The target was aminoacrylate peracid reductase RutC, a protein of bacterial pyrimidine breakdown. Its site comprised helices and neighbouring loops, with nonpolar side chains among many charged ones.

Target sequence: MLRHFVPAAVRRPFARYSHAVEVTAGARLLLTSGQLGIAPDDAIPEGVEEQAELCFAAIAACLREAGMEPADVVRLNAYVTDRAHMAGYMAARDRFVVDPPPASTLMIVSGFTRPEFKVEIEALAARAD

The starting binder was a helical miniprotein of 63 residues: NRRRKMKTVKAYLTYLKYNLRFMARTAKKYKAGKITEEEFERKFGANAKAALENIEAIEEVLA

All structures and outcomes here were computed, and none was measured. Each mutant was compared with the working design, the best sequence up to that point. Substitutions always refer to the binder.

## Mutant 1

F22→Y changed a helix 1 ring that lay against target A39, A43 and L54, while A46→M changed a helix 2 contact with target P40. The mutant came out behind in the prediction and was discarded. It could not be placed reliably on the target, so contacts offered no explanation.

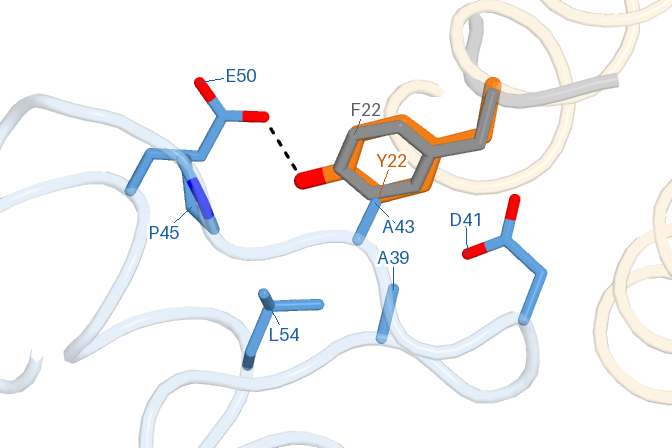
F22→Y near target A39, A43 and L54, with the old side chain gray, the new one orange and target residues blue. Each close-up shows one of several predicted models, with close polar atoms joined by dashes; some don't hold up in repeat predictions, and the text doesn't count them.

## Mutant 2

R42→H and K43→E replaced helix 2 residues that, respectively, formed a salt bridge with target D42 and touched target D41. The prediction put this pair far behind, and it was dropped. Its placement was uncertain, but losing positive charge beside an acidic loop was a plausible cause.

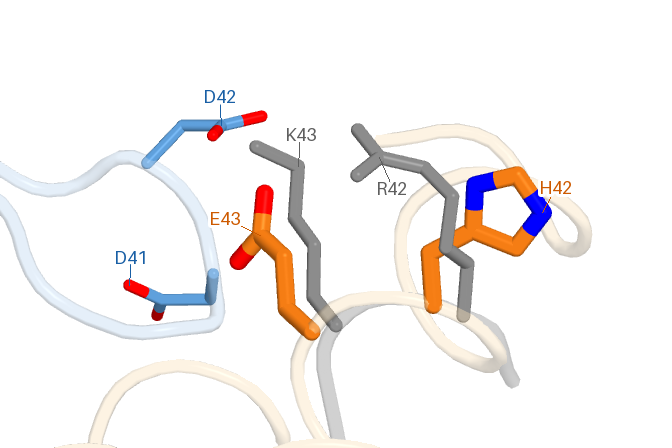
R42→H and K43→E, superimposed on the working design beside target D41 and D42.

## Mutant 3

Y15→M replaced a helix 1 ring touching target E53, F56 and A57, and A57→E replaced a helix 2 alanine against target R64. This mutant fell far behind in the prediction and was set aside. No dependable model of the complex emerged, and neither substitution could be blamed alone.

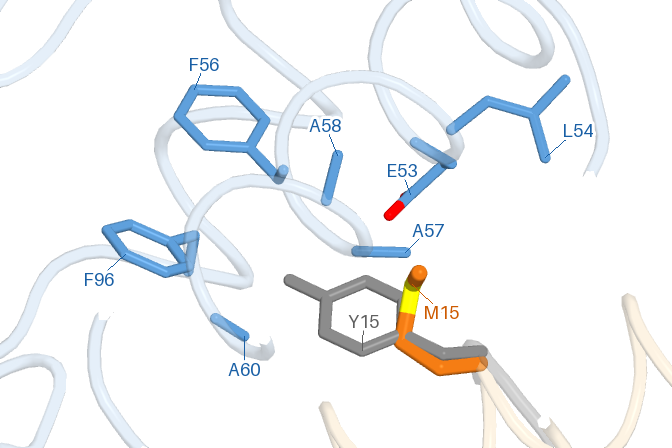
Y15→M, superimposed on the working design near target E53, F56 and A57.

## Mutant 4

R4→E was paired with Y15→F. Binder R4, early in helix 1, touched target A71 and V98 and hydrogen-bonded to the D99 backbone; binder Y15 met target E53, F56 and A57. The pair came out far behind in the prediction and was not kept. Without a reliable binding geometry, the cause stayed open.

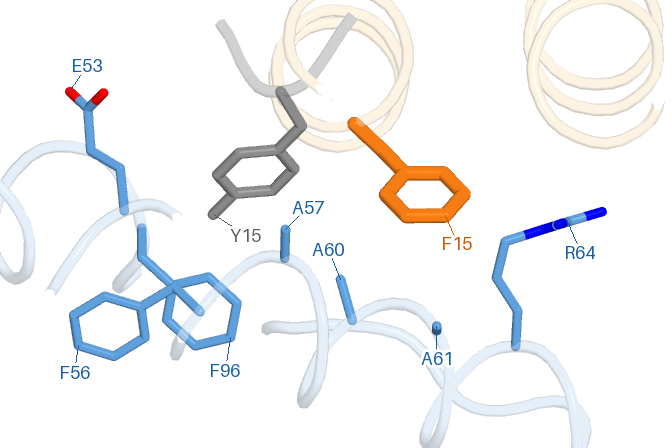
Y15→F near target E53, F56 and A57.

## Mutant 5

Y18→L replaced a helix 1 tyrosine resting on target E50 and E53. It came out far ahead in the prediction and entered the working design. Leucine kept those contacts and reached target L54, while binder R21 gained a salt bridge to target E50. The smaller side chain probably fitted the target helix more closely.

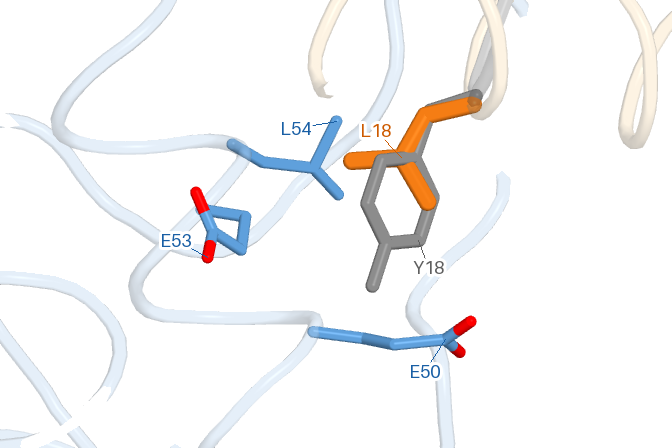
Y18→L beside target E50, E53 and L54.

## Mutant 6

A11→V and K17→G both lay in helix 1, where the alanine only grazed target R95 and F96 and the lysine had no lasting partner. The prediction placed the mutant ahead, and both substitutions were kept.

Valine packed against target F96. Binder Y15 gained target A60 and binder F22 gained target E50, though binder R4 and K7 lost some packing. Better nonpolar filling at position 11 was a likely reason, but it was not tested separately.

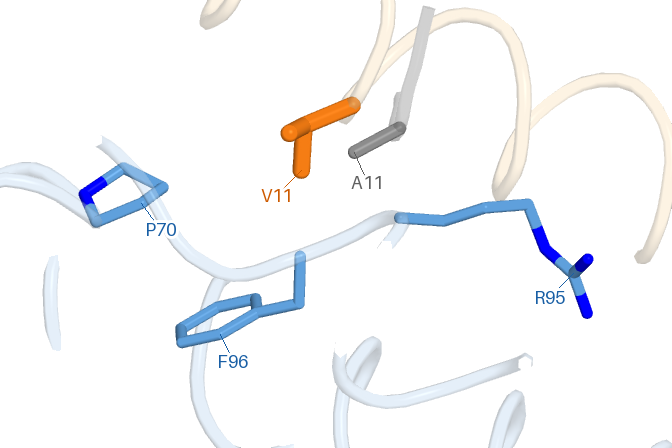
A11→V near target P70, R95 and F96.

## Mutant 7

K7→A was combined with L18→I. The helix 1 lysine hydrogen-bonded to the target backbone at D94, R95 and V97, touched V98 and sat near the like-charged R16; the leucine met target E50, E53 and L54. The mutant came out behind in the prediction and was dropped. Alanine retained only target V98, and isoleucine only target E53, so either loss could have mattered.

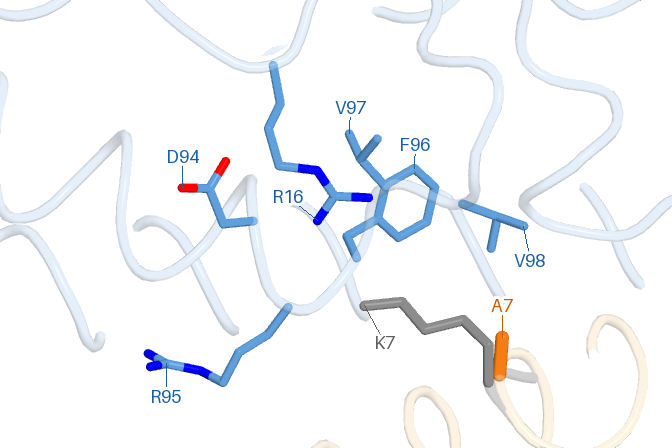
K7→A near target R16, D94, R95, V97 and V98.

## Mutant 8

R4→F replaced an arginine that now formed a salt bridge with target E69, touched A71 and lay near R127. It finished behind in the prediction, so arginine stayed. Phenylalanine rested on target V98, which apparently did not make up for the lost contacts.

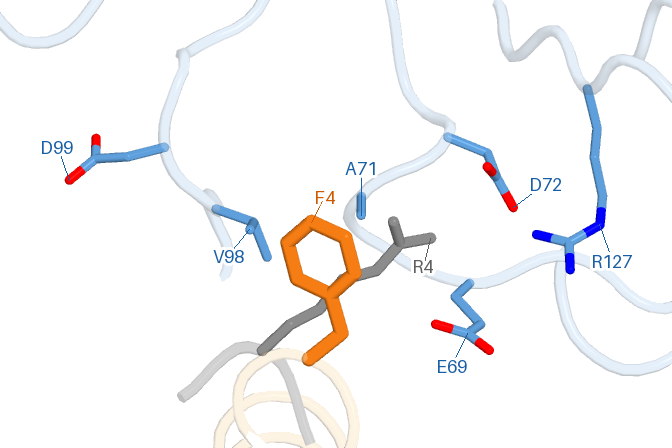
R4→F near target E69, A71, V98 and R127.

## Mutant 9

K7→Q replaced the lysine bonded to the target backbone near R16, and N19→F replaced a helix 1 asparagine with no persistent contact. Together they came out ahead in the prediction and were carried forward.

Glutamine kept target V98 and hydrogen-bonded to D99, while phenylalanine reached target P40, L54 and A57. Binder Y12 and Y15 gained target P70 and F96, respectively, although binder E60 lost its salt bridge to target R64. Added packing, relief of charge repulsion or both may have helped.

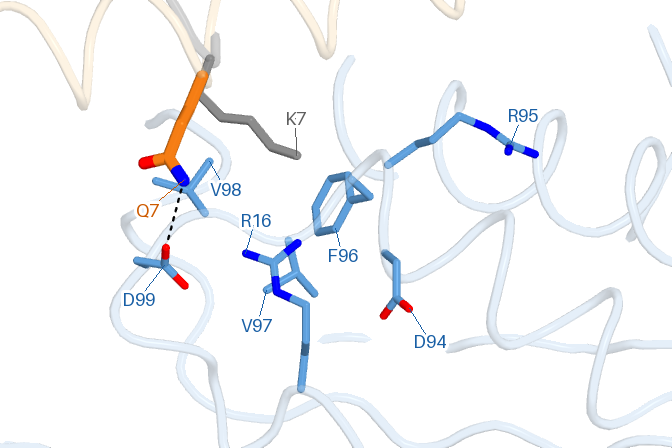
K7→Q near target R16, V98 and D99.

## Mutant 10

R3→E reversed a charge near the binder's N terminus that had no regular target partner. The prediction was about level, and the working design stood. Glutamate found no partner either, and small shifts elsewhere apparently mattered little.

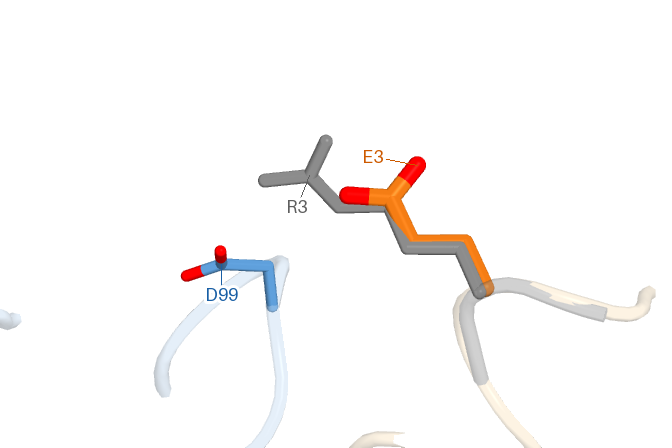
R3→E with target D99.

## Mutant 11

F22→W enlarged the ring seated among target A39, A43, P45, E50 and L54. The mutant came out behind in the prediction and was rejected. Tryptophan hydrogen-bonded to target E50 but lost L54, and binder R21 lost its salt bridge to target E50. The pocket seemed better matched to phenylalanine.

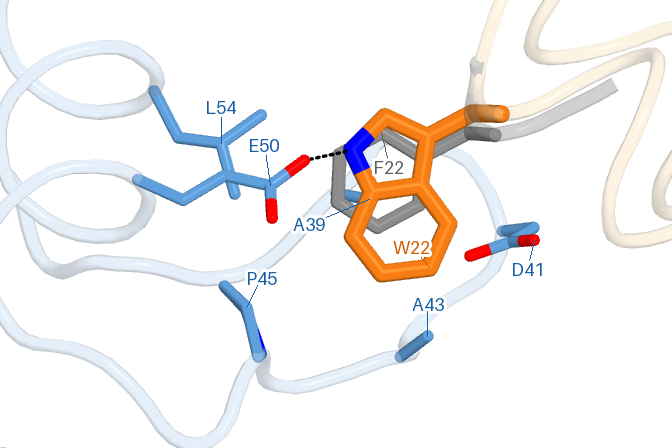
F22→W among target A39, A43, P45, E50 and L54.

## Mutant 12

F22→I changed the same pocket residue, and N54→R changed a helix 2 residue that just brushed target R64. The prediction left this mutant far behind, and neither substitution was kept. Isoleucine made only glancing contacts, arginine hydrogen-bonded to the backbone of target A57, and binder R21 again lost its salt bridge. An underfilled pocket was a likely cause, though the arginine may have contributed.

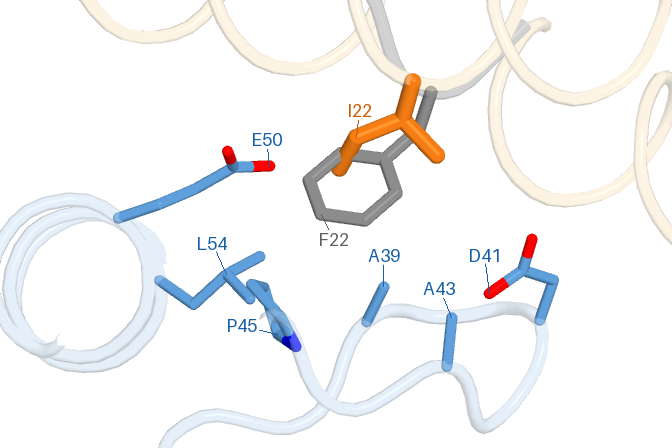
F22→I among target A39, A43, P45, E50 and L54.

## Mutant 13

Y15→F removed the hydroxyl from a ring now touching target F56, A57, A60 and F96. It came out roughly even in the prediction, and tyrosine was retained. Phenylalanine held the same contacts, suggesting that the hydroxyl was dispensable. This cast suspicion on R4→E in mutant 4, although the surrounding sequence had since changed.

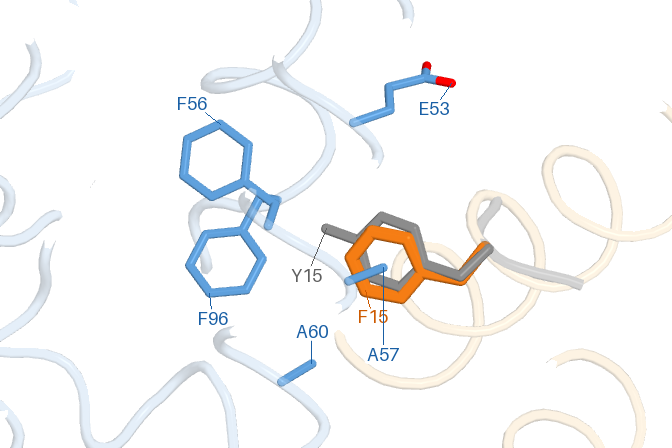
Y15→F near target F56, A57, A60 and F96.

## Mutant 14

R4→Y and Y15→M replaced the arginine against target A71 and the ring against target F56, A57, A60 and F96. The pair fell behind in the prediction and was discarded. The new tyrosine touched target V98 instead, methionine kept the ring's partners, and binder Q7 lost its hydrogen bond to target D99. The resemblance to mutant 8 pointed toward position 4, without clearing the methionine.

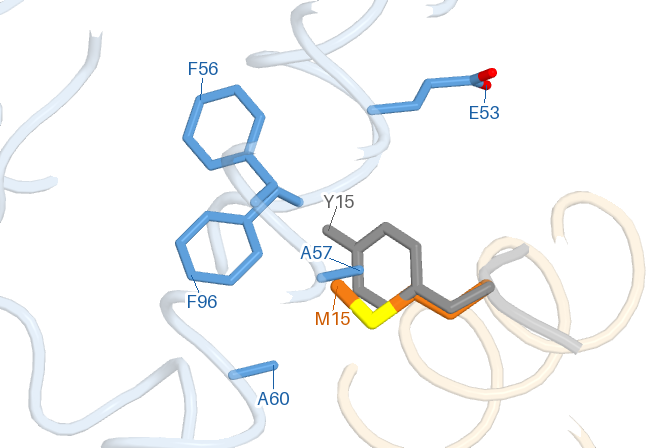
Y15→M near target F56, A57, A60 and F96.

## Mutant 15

R3→M exchanged an arginine lacking stable target contacts for a nonpolar residue. The mutant came out about level in the prediction and was not adopted. Methionine also stayed unengaged, consistent with a position outside the interface.

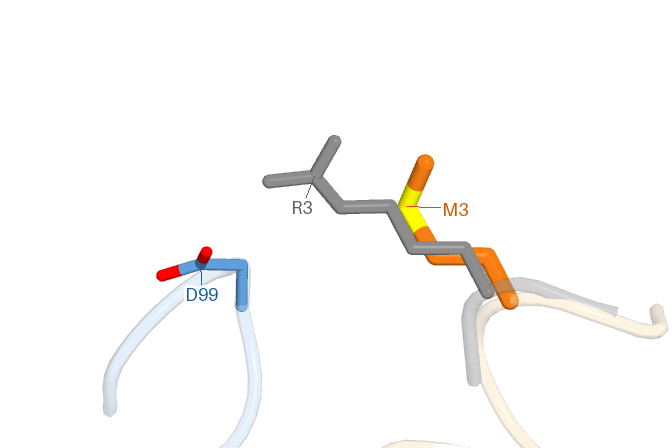
R3→M with target D99.

## Mutant 16

T14→E replaced a helix 1 threonine that skimmed target E53 and R95, and L18→I replaced the leucine on target E50, E53 and L54. The prediction put the mutant behind, leaving the working design unchanged. Glutamate formed a salt bridge with target R95 but approached the like-charged E53. Isoleucine lost target E50 and L54, as in mutant 7, suggesting that branching close to the backbone fitted poorly, though it was never tested alone.

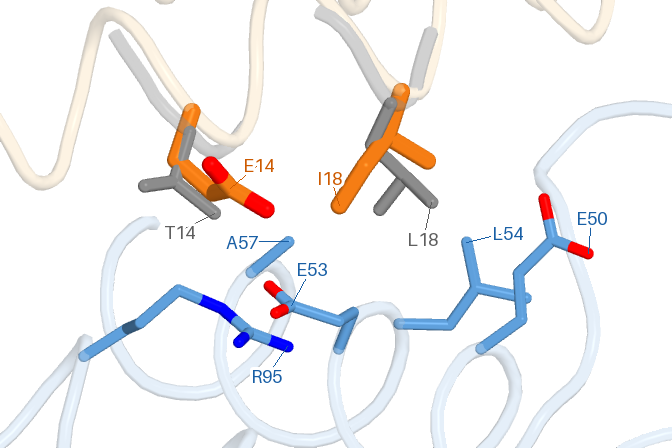
T14→E and L18→I near target E50, E53, L54 and R95.

## Mutant 17

Y12→E and R25→L altered helix 1, where the tyrosine lay against target R64 and P70 and the arginine formed a salt bridge with target E50. The mutant came out behind in the prediction and was dropped. Glutamate paired with target R64 but lost P70, and leucine made no lasting contact. Binder Y15 and F19 also lost some packing. These losses probably outweighed the new salt bridges, including those from binder R4 to target E69 and D72.

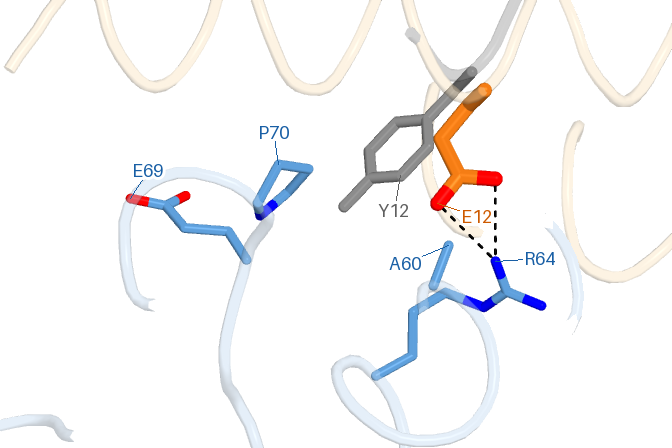
Y12→E near target R64 and P70.

## The resulting design

The best design was mutant 9, which carried K7→Q, A11→V, K17→G, Y18→L and N19→F. It came out far ahead of the starting binder in the prediction, with a confidently modelled interface.

Final sequence: NRRRKMQTVKVYLTYLGLFLRFMARTAKKYKAGKITEEEFERKFGANAKAALENIEAIEEVLA

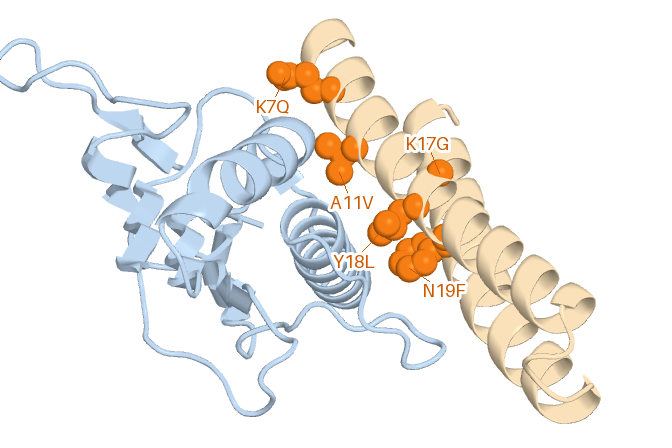
The final complex, with the target pale blue, the binder pale orange and side chains that differ from the start as orange spheres.

The predictions favoured a closely fitted nonpolar face on binder helix 1. The clearest evidence supported leucine at 18, against target E50, E53 and L54, and phenylalanine at 22, in the adjoining pocket. Position 15 accepted tyrosine or phenylalanine over target F56, A57, A60 and F96. Valine at 11 and phenylalanine at 19 extended this face, with neutral glutamine at 7 beside it, although each arrived with another substitution.

Around that face, the favoured design placed binder R21 and R25 by target E50, and binder R42, K43 and N47 by the target's acidic D41–D42 loop. It also kept arginine at 4 and tyrosine at 12, while position 3 tolerated change. The predictions argued against tryptophan at 22 and phenylalanine at 4. Less directly, through paired substitutions, they discouraged isoleucine at 18 or 22 and the removal of positive charge facing the target's acidic residues.